Biochemist: The target is the ATP-cone domain of the transcriptional repressor NrdR from Geobacter sulfurreducens. Where does the binder sit?

Structural biologist: On a helical face that mixes charged and hydrophobic side chains. Every structure and binding effect here is computed, not measured.

Biochemist: The target sequence is: PLVLKKDGRREPFDRLKLIAGIQKACEKRQVSRETIERLVDRLEARLPELGEKEVPSTTIGEWVMTELHDIDEVAYVRFASVYRSFKDVNE

The binder is a nanobody, numbered sequentially along its chain, and it starts as: QVQLQESGGGLVQAGGSLRLSCAASGSISSIFFVTWYRQAPGKQREWVATMFEGLPPEYASSVEGRFTLSRDNAKNTVYLQMNSLKPEDTAVYYCNLPQKMEEYWGQGTQVTVSS

Backbone model:
């Protein structure tokens, strides 16, 4: 599905961009790349289940934040800080 | 699963205050990311405020300075303190909690501000 950005633009979902953003939030944390990839796998699998042709980028960011919170609280805070500042960046 | 219940709405005169509660129950780990929305009749749902654990909350410009988020983790409850209320704040207020790639919503609580 397409990702609806806050400014109204639509982009295809970019798995690699999302992984890179999560990896940055997990820098120097004990969170494996496999854990990050599994998080993104679950998110990617969830998107078509919504039945929407478009998914807001804020929804994706919220899901990442809530998953990271369960994995590593510091990574959550780092990701949430970027999410709040950019809101429409690569998450 | 997770159940959310809003409460604290009512009828109040302009300039008055109300405190809304969003209580979470069920299979919930914690309330660390909660958003309040509101919807007036015939209008689209409008974002009001978002609570982030570990970071300052964010508010819509229309309510900033008048509304304040807080929480009680022991009760899994988030509060929205609404001061200096205006007739345009009249709406049904909903809280939303994303968890495990689902979104949970309450039934809403009516806030009516008379002039």
């Amino acid at each position: 599905p397409l990702v609806l950005k806050k400014d109204g633009r639509r982009e295809p979902f970019d798995r690699l961009k999302l992984i890179a953003g999560i990896q940055k939030a997990c820098e120097k944390r004990q969170v494996s790349r496999e854990t990050i990839e599994r998080l993104v796998d679950r998110l990617e699998a969830r998107l078509p289940e919504l039945g929407e042709k478009e998914v807001p980028s804020t929804t994706i960011g919220e899901w990442v934040m809530t998953e990271l919170h369960d994995i590593d609280e510091v990574a959550y805070v780092r990701f949430a800080s970027v999410y709040r500042s950019f809101k429409d960046v690569n998450e | 699963q997770v159940q959310l219940q809003e409460s604290g709405g009512g009828l109040v005169q302009a300039g008055g205050s109300l405190r809304l509660s969003c209580a979470a129950s069920g299979s919930i780990s914690s309330i660390f990311f909660v958003t309040w929305y509101r919807q007036a009749p015939g209008k689209q749902r409008e974002w009001v405020a978002t609570m982030f654990e570990g970071l300052p909350p964010e508010y819509a410009s229309s309510v900033e300075g008048r509304f304040t988020l807080s929480r009680d983790n022991a009760k899994n409850t988030v509060y929205l303190q609404m001061n200096s209320l205006k007739p345009e704040d009249t709406a049904v207020y909903y809280c939303n909690l994303p968890q495990k790639m689902e979104e949970y919503w309450g039934q809403g609580t009516q806030v009516t501000v008379s002039s």

What does P98I+M101H do in CDR3?

Structural biologist: Binder Pro98 rests on target Glu62 and Thr66, and binder Met101 lies among target Arg42, Leu43, Arg46, Trp63 and Glu67. The result is a large predicted loss, so the starting design remains the incumbent, the best so far. No reliable binding pose emerges. Histidine may fit poorly where flexible methionine sits, but either change could be responsible.

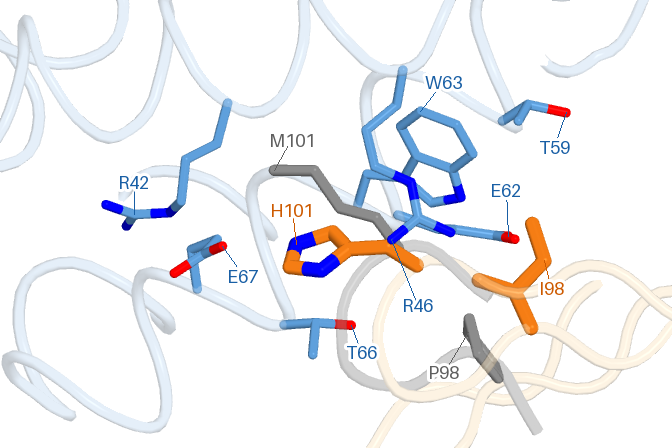
P98I+M101H near target Arg46, Glu62, Trp63 and Thr66, with old side chains gray, new ones orange and target residues blue. In every panel, a dashed line is a polar contact in that particular model; the text follows the consensus of the predictions, so the two can differ.

Biochemist: And F52Y+E102R?

Structural biologist: Phe52 in CDR2 touches target Met65, Tyr83 and Arg84, while Glu102 in CDR3 forms a salt bridge with target Arg46. The pair brings a predicted gain and becomes the incumbent. Tyrosine keeps the Met65 and Arg84 contacts, and its hydroxyl may suit that partly polar patch. The new arginine lies against Arg46 despite their like charges, so the contacts don't readily explain the gain.

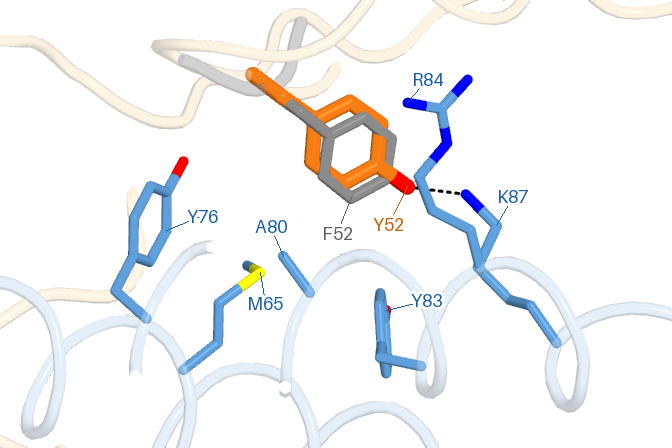
F52Y beside target Met65, Tyr83 and Arg84.

Biochemist: What about Y52W+L55Y, both in CDR2?

Structural biologist: Binder Tyr52 lies against target Met65 and Arg84, and binder Leu55 against target Ala80 and Arg84. This design suffers a large predicted loss and is dropped. It cannot be placed with confidence, perhaps because two bulkier side chains crowd the same patch.

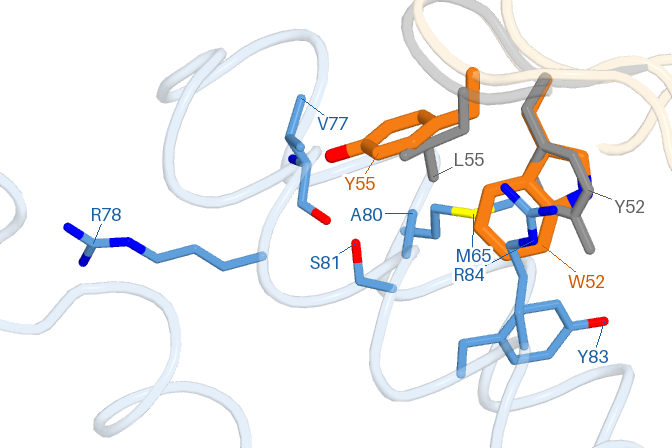
Y52W+L55Y laid onto the earlier pose, near target Met65, Ala80 and Arg84.

Biochemist: How does F32K+E103Q fare?

Structural biologist: Phe32 in CDR1 touches target Thr66 and His69. Glu103 in CDR3 hydrogen-bonds to target Trp63 and sits near target Glu62. There is a predicted gain, and both changes carry forward. The lysine keeps the His69 contact and forms a salt bridge with target Asp70. The glutamine touches target Thr59 and Trp63 and hydrogen-bonds to Glu62. Adding an attractive charge and removing a repulsive one probably both suit this acidic stretch, though their shares are unknown.

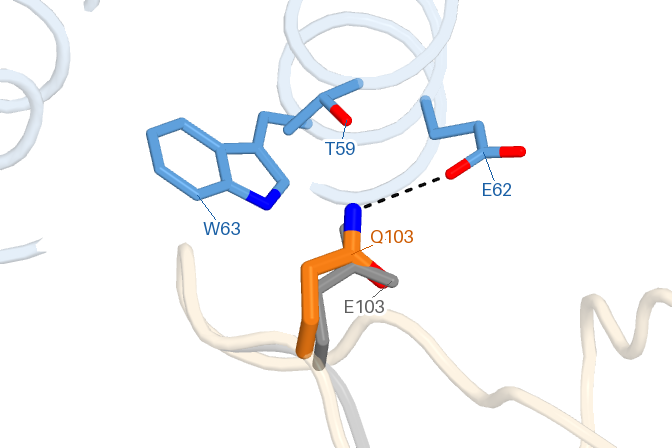
E103Q with target Thr59, Glu62 and Trp63.

Biochemist: What happens with Y52D+K100R?

Structural biologist: Binder Tyr52 contacts target Met65 and Arg84, whereas Lys100 in CDR3 only grazes target Arg46 and Glu67. A large predicted loss leaves the incumbent in place. No dependable pose is found. Aspartate might attract arginine, but it probably cannot replace a ring against methionine.

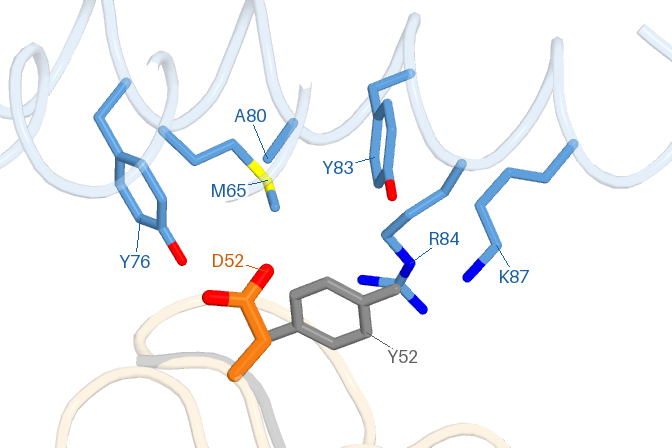
Y52D laid onto the earlier pose, near target Met65 and Arg84.

Biochemist: And K32S+P56G?

Structural biologist: Binder Lys32 touches target His69 and pairs with Asp70, and Pro56 in CDR2 makes a backbone hydrogen bond to target Arg84. The predicted loss is large, and neither change is kept. The pose is uncertain, but serine has no charge for the salt bridge, and glycine may loosen a loop that proline holds in shape.

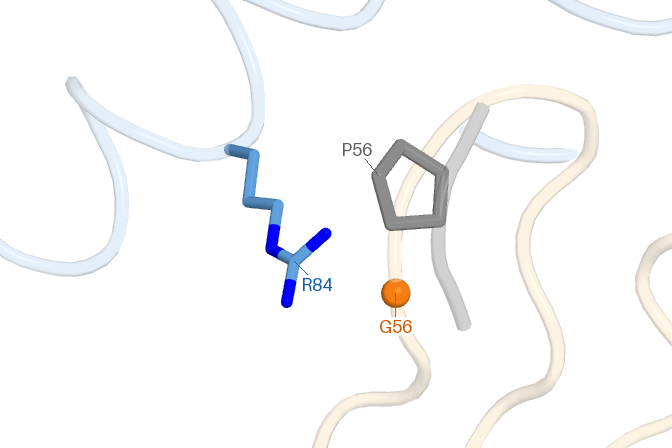
P56G beside target Arg84.

Biochemist: What comes of L55N+E58S?

Structural biologist: Leu55 and Glu58 in CDR2 both lean on target Arg84, and the glutamate forms a salt bridge with it. The incumbent stays, as this gives a large predicted loss. There is no trustworthy pose to inspect, but removing both a hydrophobic neighbor and a countercharge from that arginine is a plausible cause.

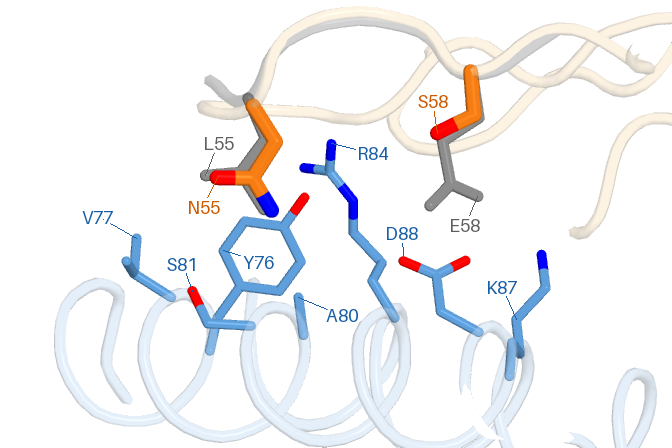
L55N+E58S laid onto the earlier pose, near target Ala80, Arg84 and Asp88.

Biochemist: How about F33K+R102G?

Structural biologist: Phe33 in CDR1 covers target Met65, Thr66 and Tyr76, and binder Arg102 sits near target Arg46. The design is set aside with a large predicted loss, and its placement is unresolved. Lysine may bury a charge on a largely nonpolar patch, while glycine may make CDR3 too flexible.

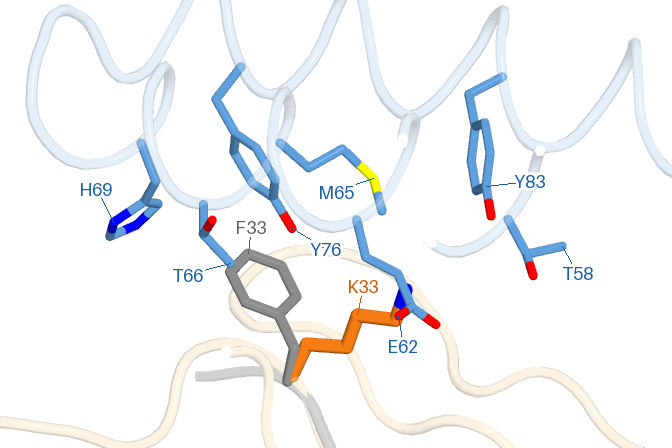
F33K laid onto the earlier pose, near target Met65, Thr66 and Tyr76.

Biochemist: What does P98H do alone?

Structural biologist: Binder Pro98 sits against target Glu62 and Thr66. Replacing it causes a large predicted loss, so proline stays. Histidine keeps the Glu62 contact and hydrogen-bonds to target Trp63, but leaves Thr66. Binder Gln103 also loses its contact with target Thr59 and its hydrogen bond to Glu62. The new bond apparently doesn't pay for disturbing the loop.

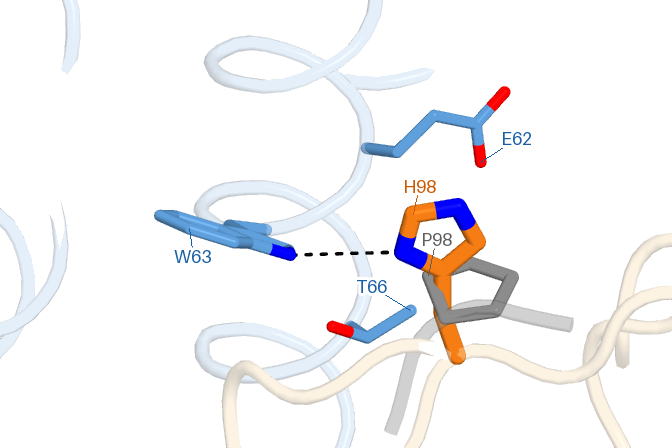
P98H with target Glu62, Trp63 and Thr66.

Biochemist: And L55Y+P57F in CDR2?

Structural biologist: Binder Leu55 rests on target Arg84, which binder Pro57 only brushes. This comes out as a large predicted loss and is discarded. No convincing pose results. The rings may be too bulky, or the loop may need that proline for its shape.

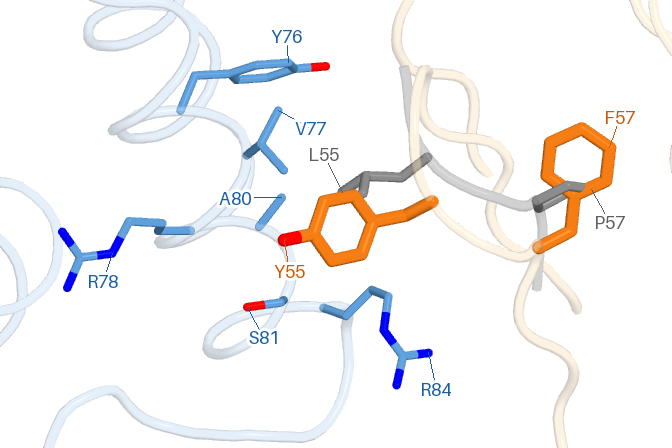
L55Y+P57F near target Val77, Ala80 and Arg84.

Biochemist: What is the effect of F33I+E58D?

Structural biologist: Binder Phe33 touches target Met65, Thr66 and Tyr76. Binder Glu58 pairs with target Arg84 and lies near target Asp88. A predicted gain makes this the incumbent. Isoleucine contacts target Glu62, Met65 and Thr66, while aspartate keeps the salt bridge without the close approach to Asp88. Elsewhere, binder Lys32 reaches Thr66, and binder Met101 gains a backbone hydrogen bond to target Arg46. Smaller side chains of similar character may let the loops settle better.

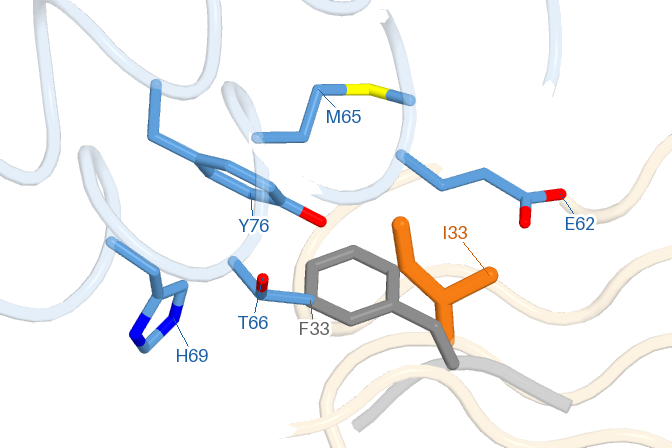
F33I among target Glu62, Met65, Thr66 and Tyr76.

Biochemist: And E53D?

Structural biologist: Glu53 in CDR2 lies against target His69 and has a backbone hydrogen bond to target Tyr76. The change yields a predicted gain and joins the incumbent. Aspartate keeps the backbone bond and hydrogen-bonds to His69, probably because the shorter side chain positions its carboxylate better.

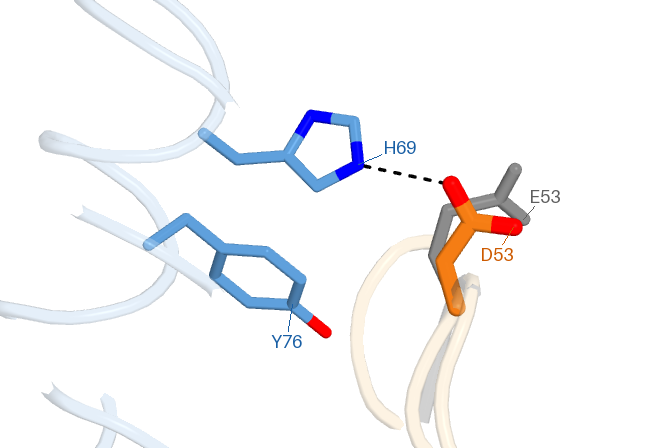
E53D with target His69 and Tyr76.

Biochemist: Where does Y52G+N96G land?

Structural biologist: Binder Tyr52 meets target Met65 and Arg84, while Asn96 in CDR3 scarcely reaches target Glu62. It lands at a large predicted loss, and the incumbent holds. The binding pose is unclear. Removing the ring probably leaves a gap, although either glycine could also destabilize its loop.

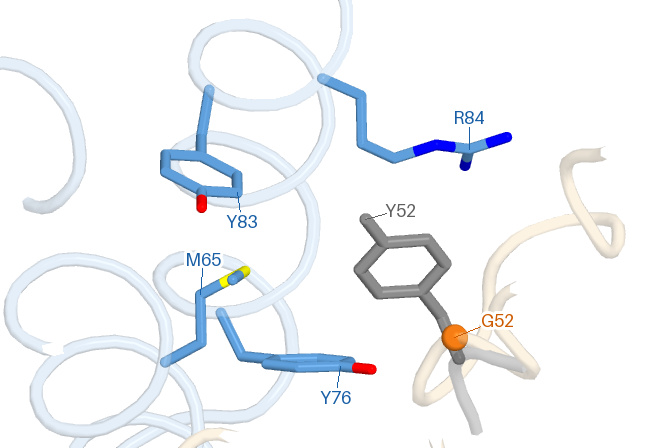
Y52G laid onto the earlier pose, near target Met65, Tyr83 and Arg84.

Biochemist: What about M101L+R102Q?

Structural biologist: Binder Met101 nestles among target Leu39, Arg42, Leu43, Arg46, Trp63 and Glu67, with a backbone hydrogen bond to Arg46. Binder Arg102 is near that same arginine. Predicted binding is essentially unchanged, so the incumbent stays. Leucine no longer reaches Leu39 or Leu43 but keeps the other contacts. Glutamine removes the like-charge pairing and makes a backbone hydrogen bond to Trp63, while binder Gln103 loses its own bond there. These effects may cancel.

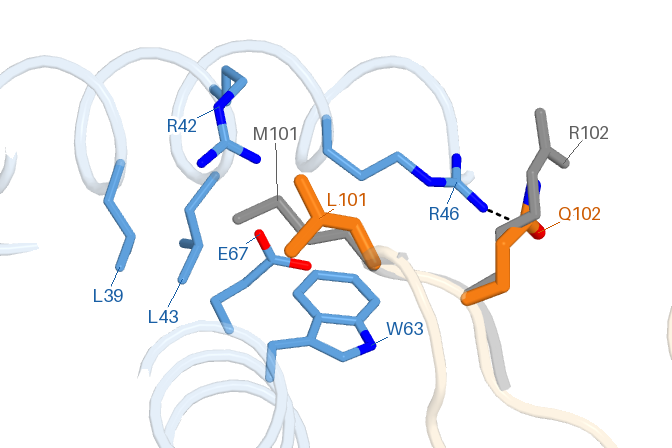
M101L+R102Q near target Leu39, Leu43, Arg46 and Trp63.

Biochemist: And M101G?

Structural biologist: Binder Met101 occupies that same pocket, between target Leu43, Arg46, Trp63 and their neighbors. A large predicted loss follows, and methionine is retained. Glycine only skims target Arg46, Leu50 and Trp63, and binder Gln103 loses its hydrogen bonds to target Glu62 and Trp63. Since this is a lone change, it suggests that filling the pocket anchors CDR3.

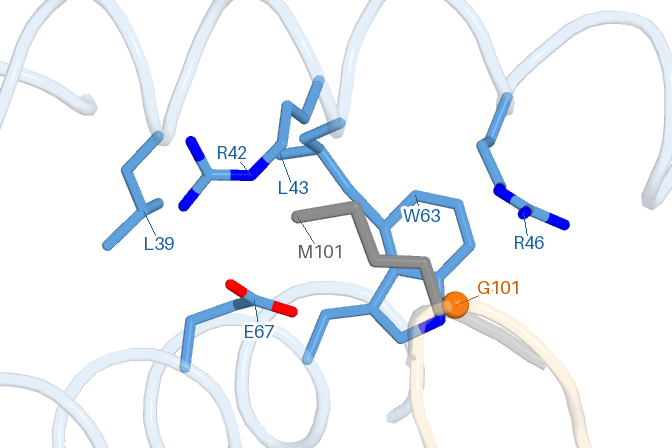
M101G among target Leu39, Arg42, Leu43, Arg46, Trp63 and Glu67.

Biochemist: How does K32Q+P98N compare?

Structural biologist: Binder Lys32 touches target Thr66 and His69 and pairs with Asp70, while binder Pro98 contacts target Glu62 and Thr66. The pair shows a predicted loss and is not kept. Glutamine hardly reaches Thr66, and asparagine hydrogen-bonds to target Glu62 and Trp63, while binder Gln103 loses its bonds to both. Binder Ile31 picks up Thr66 and His69, and binder Arg102 pairs with target Glu49, but these additions seem not to compensate.

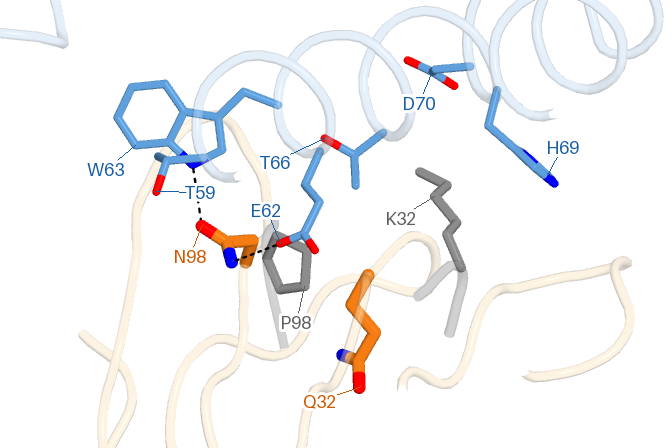
K32Q+P98N near target Glu62, Trp63, Thr66 and Asp70.

Biochemist: Which design is best overall?

Structural biologist: The one carrying K32 and its companions, F32K+F33I+F52Y+E53D+E58D+E102R+E103Q. It shows a large predicted gain over the start, with a confidently modelled interface. Its sequence is: QVQLQESGGGLVQAGGSLRLSCAASGSISSIKIVTWYRQAPGKQREWVATMYDGLPPDYASSVEGRFTLSRDNAKNTVYLQMNSLKPEDTAVYYCNLPQKMRQYWGQGTQVTVSS

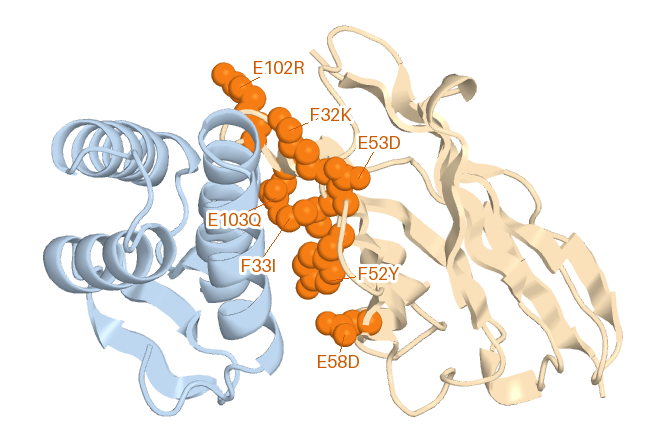
The final complex, with the target pale blue, the binder pale orange and side chains that differ from the start as orange spheres.

Biochemist: So what does this target want from a binder?

Structural biologist: In CDR3, the predictions favor a sizeable hydrophobic side chain at 101, filling the pocket by target Arg46 and Trp63. Methionine serves, and leucine does about as well alongside R102Q. They also favor proline at 98 and a neutral hydrogen-bonding residue at 103, facing target Glu62.

In CDR1, they favor a positive charge at 32 for target Asp70 and a hydrophobic residue at 33 against target Met65. In CDR2, they favor a tyrosine-sized ring at 52, aspartate at 53 for target His69, and Leu55, Pro56 and a short acid at 58 around target Arg84.

The clearest things to avoid are glycine at binder position 101 and histidine at 98, which, like aspartate at 53, are tested alone. The other preferences rest on paired changes and are less certain. Those argue against charge at 33, removing the ring at 52, adding bulk to CDR2, replacing its prolines, and stripping target Arg84 of its partners.